The surface this binder covers belongs to a Kazal-like domain-containing protein from Salmoninae, and it has three parts: a loop rich in methionine and proline, a short strand with an exposed backbone edge, and one face of a helix. The binder is a nanobody (VHH) of 124 residues.

Target sequence: LYGVIPVHYTTTLFSSYGVIPADCSQYNMPMCPRNFEPVCGSDGTSYSNECMLCFQNMEQKSNIHIRSKGEC

Starting binder sequence: EVQLVESGGGLVQPGGSLRLSCAASGRISSIYAMGWYRQAPGKGRELVAGISSRTSITGYADSVKGRFTISRDNAKNTLYLQMNSLRPEDTAVYYCAFQDIIPRRGIIDSDEYWGQGTLVTVSS

Backbone model:
């Protein structure tokens, strides 16, 4: 997007690879609803809903984000 | 093929305590989350407390934080809910529920198993 830039250059990633932030803060208990609104995780796995992806992050201490809505 | 049996409900005075138990049998090795729900008359079923299987992360509804404690005994395959400082609004049928991870055609999904419930009545 631009040339080589100094050490405190941390902004302007608008045009980077599309990432849909998961809002895991809304899931405050380890039980997930069973709605089917699938998401494709950055790990290449399809999850039945956002809660299931968030739970995987919690259990495995991973940083899976939503690559896209729907199945992979 | 998970069977859940709740026990420990009863009549208790306000300010009292009860401990609910949920004995689990069957194929429980794939269970990833366990919880207690309650349903008061004329109301919907609400999640009260949950605990994750692998890391024992717990969560509580705001209405019970500081008063209820979820725990489990893996050797006995039993889930517990310790309920202290009980109030009349805690009156409900309490259900335990277990959630299983079930891959379905490459999708990480879940199933749920429920007990039949145990009645808790908090009244003078």
């Amino acid at each position: 997007l631009y040339g080589v830039i100094p050490v405190h250059y941390t902004t302007t990633l608008f045009s980077s690879y599309g990432v849909i932030p998961a809002d895991c803060s809304q899931y405050n208990m380890p039980m997930c609803p069973r709605n089917f609104e699938p998401v494709c995780g950055s790990d290449g796995t399809s999850y039945s809903n956002e809660c299931m992806l968030c739970f995987q992050n919690m259990e495995q201490k991973s940083n899976i984000h939503i690559r896209s809505k729907g199945e992979c | 093929e998970v069977q859940l049996v709740e026990s420990g409900g009863g009549l208790v005075q306000p300010g009292g305590s009860l401990r609910l138990s949920c004995a689990a049998s069957g194929r429980i090795s794939s269970i990833y989350a366990m919880g207690w729900y309650r349903q008061a008359p004329g109301k919907g079923r609400e999640l009260v407390a949950g605990i994750s299987s692998r890391t024992s992360i717990t969560g509580y509804a705001d209405s019970v934080k500081g008063r209820f404690t979820i725990s489990r005994d893996n050797a006995k395959n039993t889930l517990y809910l310790q309920m202290n400082s009980l109030r009349p609004e805690d009156t409900a049928v309490y259900y335990c529920a277990f959630q299983d991870i079930i891959p379905r055609r490459g999708i990480i999904d879940s199933d749920e198993y429920w007990g039949q419930g145990t009645l808790v009545t908090v009244s003078s």

Residues are numbered sequentially along each chain, not by an antibody scheme. None of these binders has been made or tested, so every structure and binding effect here is a prediction.

At the start, the binder's CDR1 and framework lie against the target's loop at M29 to M31, with CDR1 also reaching M52 and F55 on the helix. CDR2 meets the target's M58 and E59, while CDR3 runs along its T45 to S48 strand and past its R34. Each trial modifies the reference, meaning the best design so far, and is compared with it.

Trial 1 makes T58->D in CDR2 and I107->L in CDR3, and this variant of the reference is predicted to be a weaker binder. The binder's I107 rests against the target's F36, S46, Y47, S48 and E71, whereas leucine loses F36 and S48. The new aspartate only grazes the target's M29 and P30. A poorer fit at 107 or a charge beside that nonpolar loop could be responsible, and both substitutions are dropped.

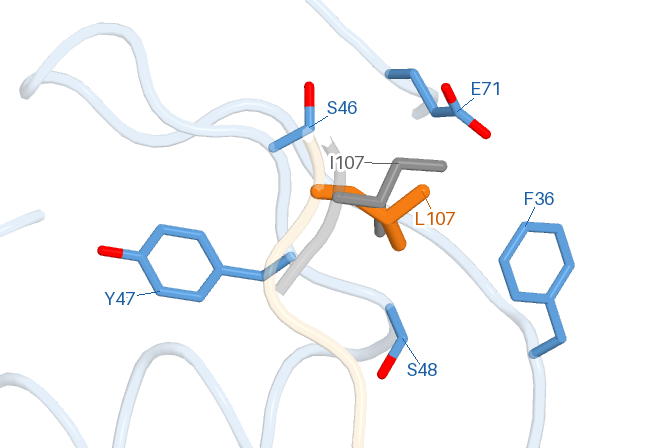
I107->L beside the target's F36, S46, Y47, S48 and E71, with the old side chain gray, the new one orange and target residues blue. The close-ups each come from a single predicted structure, whose polar contacts are dashed; the text goes by what most predictions agree on, which may be fewer bonds.

Carrying I101->L and S110->F, both in CDR3, the binder of trial 2 is expected to attach more firmly. Position 101 only brushes the target's M52, before and after. At 110, serine touches M52 and makes a backbone hydrogen bond to the target's R34. Phenylalanine loses that bond but spreads across the target's C32, P33, R34 and M52. Covering this largely nonpolar patch is the likely benefit, although the two substitutions are not separated. Both enter the reference.

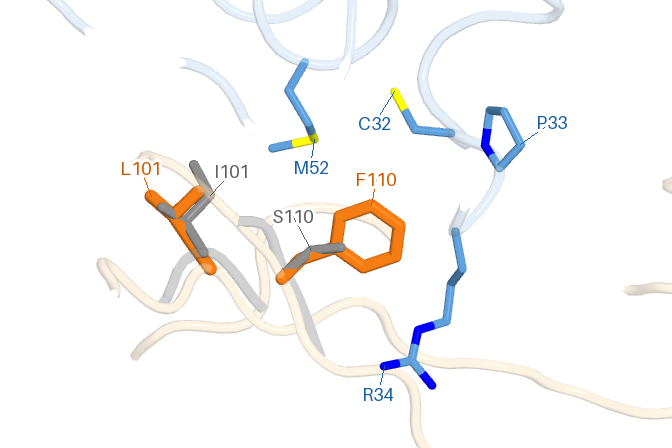
S110->F and I101->L, with the target's C32, P33, R34 and M52.

For trial 3, consider S52->T, I108->R and F110->S, which together tend to worsen predicted binding. In CDR2, threonine keeps the hydrogen bond to the target's E59 and adds contact with its F55. Arginine at 108 preserves the backbone pairing with the target's strand, but brings a charge against its T45 and Y47. Serine at 110 retains only the target's M52, and losing the ring's coverage plausibly contributes. The reference stands.

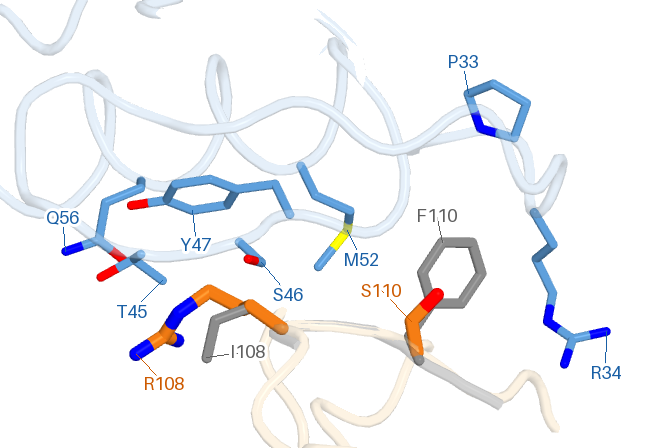
I108->R and F110->S, with the target's P33, R34, T45, Y47 and M52.

The variant in trial 4, with I51->L and E112->K, is computed to be about as effective a binder as the reference. Either residue at 51 merely skims the target's P30. Lysine at 112 stays against the target's R34 and adds a hydrogen bond to its C32 backbone. That a charge reversal is tolerated suggests the glutamate's charge matters little here. Neither substitution is kept.

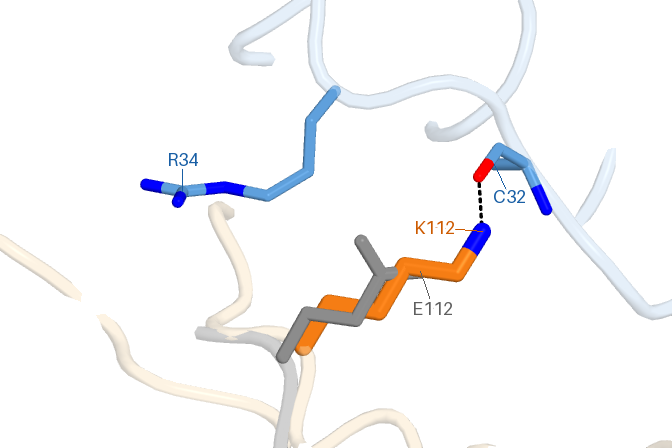
E112->K, with the target's C32 and R34.

With T58->I and E112->M, the trial 5 binder is predicted to hold on with about equal firmness. Position 58 remains at the fringe of the target's M29, and methionine at 112 makes only glancing contact with its C32 and R34. Nearby, the binder's G59 gains a backbone hydrogen bond to the target's M29. Both substituted positions appear peripheral, and the reference is unchanged.

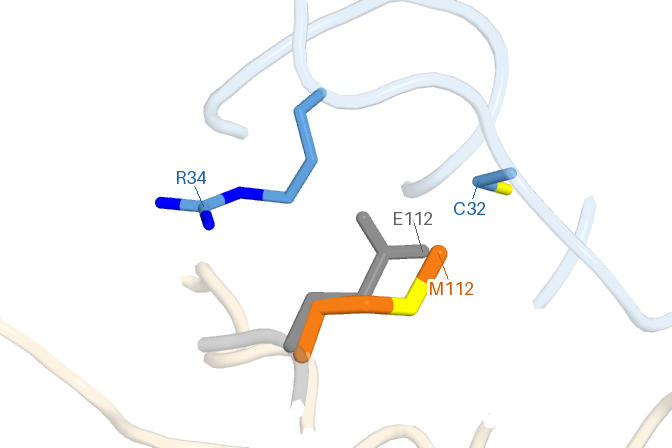
E112->M, with the target's C32 and R34.

Trial 6 takes S52->R and F110->S, a pair that tends to weaken binding in the model. Arginine lies against the target's P30 and F55 but loses serine's hydrogen bond to the target's E59, and the binder's T55 loses its bond to that glutamate too. An opposite charge nearby does not guarantee a salt bridge. Serine at 110 recovers the backbone bond to the target's R34 but gives up the ring's broad contact. Either change could be costly, and neither is kept.

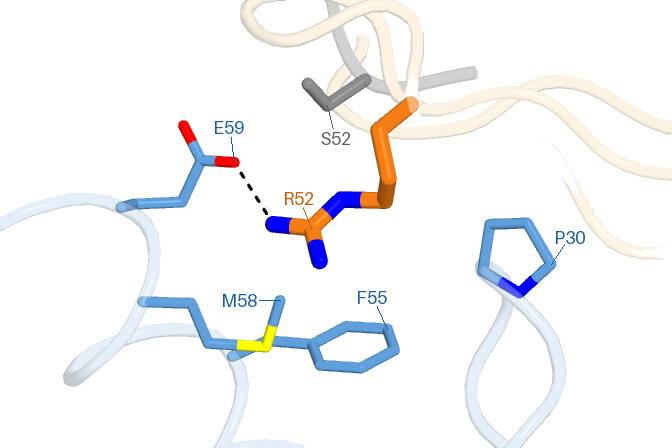
S52->R, with the target's P30, F55, M58 and E59.

In trial 7, I107->T and D111->Q give a variant predicted to bind more weakly than the reference. Threonine keeps isoleucine's contacts with the target's S46, Y47 and S48, and now hydrogen-bonds to its E71. Position 111 hardly reaches the target's R34 with either residue. The new bond may not repay the loss of nonpolar surface, or removing a negative charge near R34 may hurt. Both are discarded.

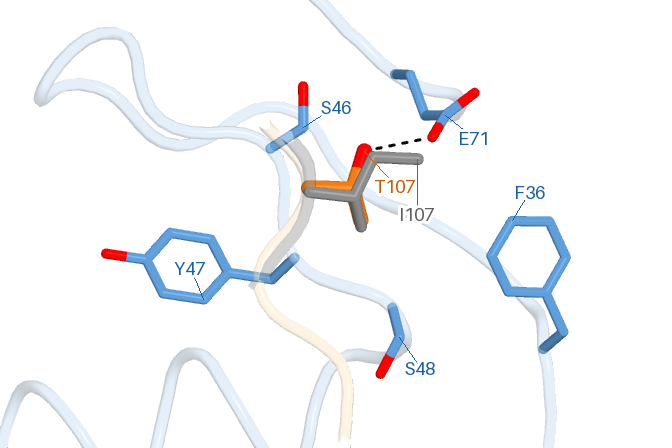
I107->T, with the target's F36, S46, Y47, S48 and E71.

Carrying G106->S and I108->E, the binder of trial 8 is expected to attach less firmly. The contacts do not explain this: 106 still grazes the target's S46, and 108 keeps its strand pairing and its place against the target's T45 and Y47. One possibility is that a carboxylate pays for shedding water where isoleucine does not; another is that the loop needs glycine's flexibility. The reference stays.

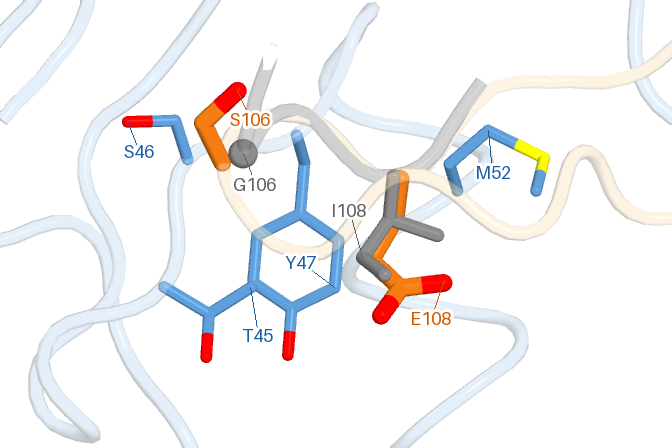
I108->E and G106->S, with the target's T45, S46, Y47 and M52.

Now consider trial 9, with G59->E, G106->D and I107->S, which tend to worsen predicted binding greatly. The binder's new glutamate only skirts the target's N28 to P30. Aspartate at 106 gains a backbone hydrogen bond to the target's S46, but serine at 107 touches S46 alone, abandoning Y47, S48 and E71. That lost packing is a plausible cause, though replacing two glycines may also strain the loops. None is retained.

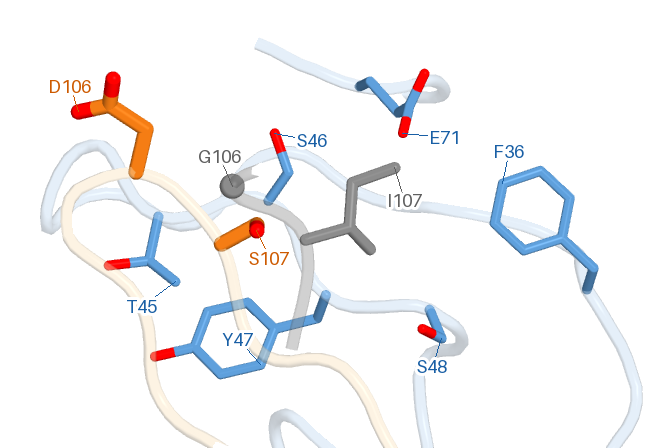
I107->S and G106->D, with the target's F36, S46, Y47, S48 and E71.

Trial 10 combines T55->G, Q99->E and F110->S, and the variant is modelled as a far weaker binder. Glycine loses the hydrogen bond to the target's E59, although the binder's S56 picks one up. Glutamate at 99 trades a hydrogen bond to the target's C32 backbone for a salt bridge with its R34. Serine at 110 also bonds to R34, but leaves C32 and P33. These new polar contacts seem a poor exchange, and the set is rejected.

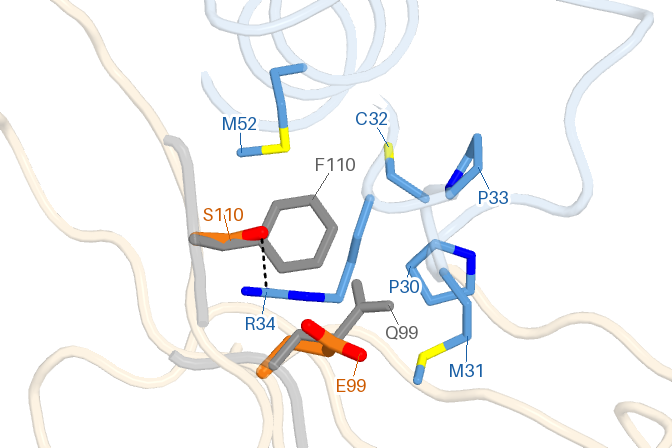
F110->S and Q99->E, with the target's M31, C32, P33, R34 and M52.

With Y32->W, G59->N and Q99->G, the trial 11 binder is predicted to attach less firmly. In CDR1, tryptophan extends tyrosine's contacts with the target's M52 and F55 to its P30, M31 and C32. Asparagine gains a hydrogen bond to the target's M29 backbone. Glycine at 99, however, loses both the contact with the target's M31 and the bond to its C32. That loss, or crowding by tryptophan, may outweigh the additions. The reference holds.

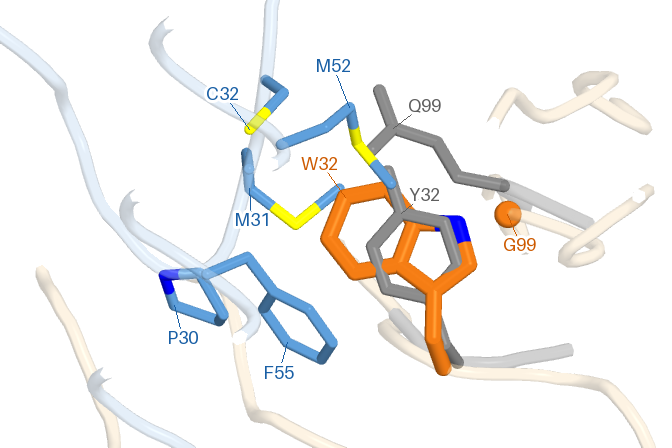
Y32->W and Q99->G, with the target's P30, M31, C32, M52 and F55.

Trial 12 considers T55->A alone, which tends to leave predicted binding about where it is. Alanine cannot make threonine's hydrogen bond to the target's E59, while the binder's I57 gains contact with the target's M29 and P30. The bond therefore appears dispensable, or easily compensated. The substitution is not adopted.

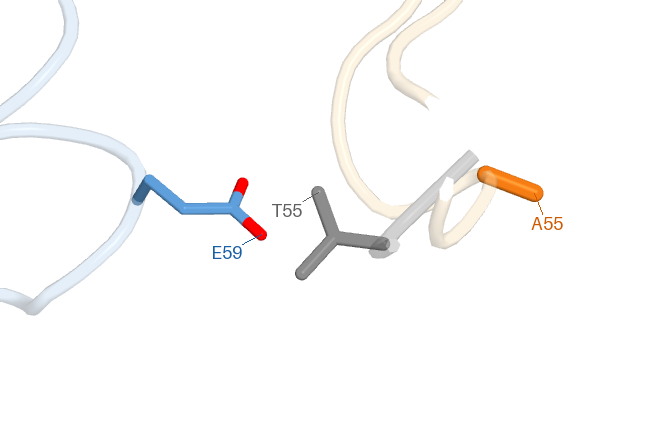
T55->A, with the target's E59.

As a variant of the reference, trial 13, with A33->M, S52->F and I108->F, is computed to be a much weaker binder. Methionine adds contact with the target's F55. Phenylalanine at 52 spreads over the target's loop and helix but cannot hydrogen-bond to its E59. The ring at 108 leaves the target's T45 for its M52 and Q56, and the binder's I107 loses the target's S46 and Y47. Three larger side chains probably disturb the fit, and all are dropped.

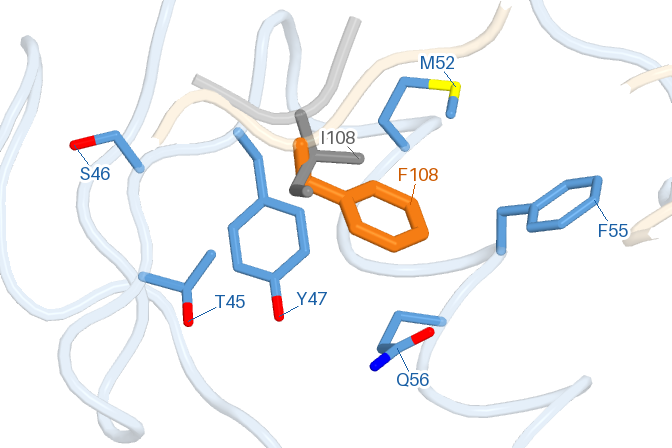
I108->F, with the target's T45, S46, Y47, M52, F55 and Q56.

Carrying only Y32->I, the binder of trial 14 is expected to attach more firmly. Isoleucine keeps tyrosine's contact with the target's F55 and gives up M52, while the binder's F110 gains a backbone hydrogen bond to the target's R34. Since F110 also lies against M52, a smaller residue at 32 may let it settle better. This substitution earns the credit alone and joins the reference.

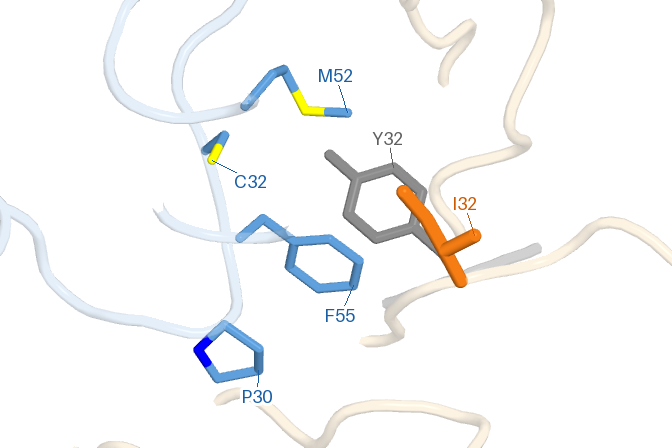
Y32->I, with the target's P30, C32, M52 and F55.

In trial 15, consider T55->R and D100->E, which tend to leave modelled binding much the same. Arginine stays against the target's E59 and adds a hydrogen bond to its M58 backbone, but approaches the like charge of its K61. The binder's F110 loses its backbone bond, and position 100 has no stable contact either way. Gains and losses may cancel, and the reference is unchanged.

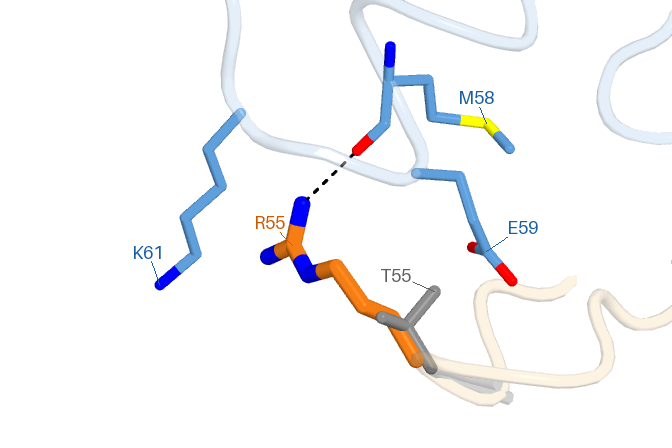
T55->R, with the target's M58, E59 and K61.

Trial 16 makes D100->E, P103->I and I107->V, giving a variant predicted to be a stronger binder. Positions 100 and 103 make no lasting target contact before or after. Valine keeps the target's S46, Y47, S48 and E71, losing only F36. The contacts do not account for the gain, though replacing proline may change how CDR3 bends. All three are carried forward.

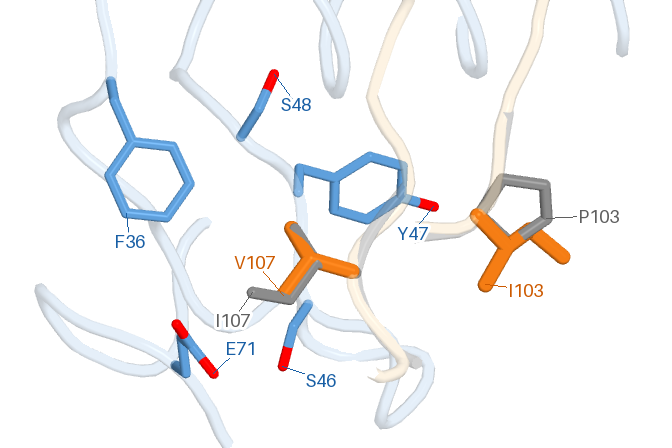
I107->V and P103->I, with the target's F36, S46, Y47, S48 and E71.

This design is the best overall, and is predicted to bind far better than the start, with a confidently modelled interface. It carries Y32->I, D100->E, I101->L, P103->I, I107->V and S110->F.

Final binder sequence: EVQLVESGGGLVQPGGSLRLSCAASGRISSIIAMGWYRQAPGKGRELVAGISSRTSITGYADSVKGRFTISRDNAKNTLYLQMNSLRPEDTAVYYCAFQELIIRRGVIDFDEYWGQGTLVTVSS

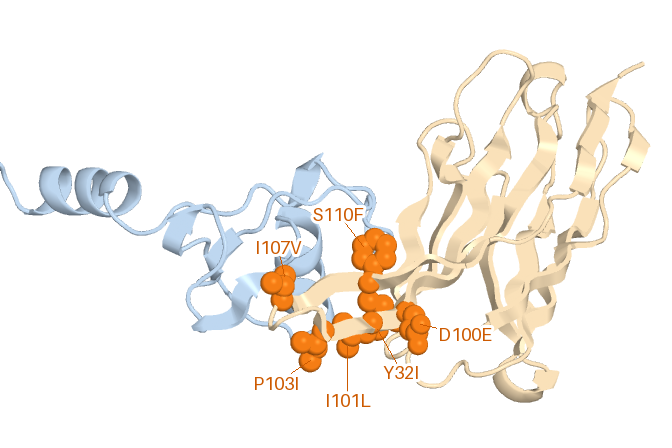
The whole final complex, with the target pale blue, the binder pale orange and side chains that differ from the start as orange spheres.

For this target, the predictions favor well-fitted nonpolar side chains around a few polar anchors. They favor phenylalanine at binder position 110, over the target's C32, P33, R34 and M52, and the more compact isoleucine at 32, against its F55. Along the target's strand, they favor valine or isoleucine at 107 and isoleucine at 108, whose backbone pairs with the target's S46 and S48. The best design also retains the binder's S52, bonded to the target's E59, and Q99, bonded to its C32 backbone. Binder positions 55 and 112 appear tolerant.

The predictions disfavor designs with polar residues at 107, charged or aromatic residues at 108, bulk at 52, serine at 110, or loss of glutamine at 99. Those warnings come from combined substitutions, so each is an inference. Across the series, added contacts and hydrogen bonds are by themselves a poor guide to predicted binding.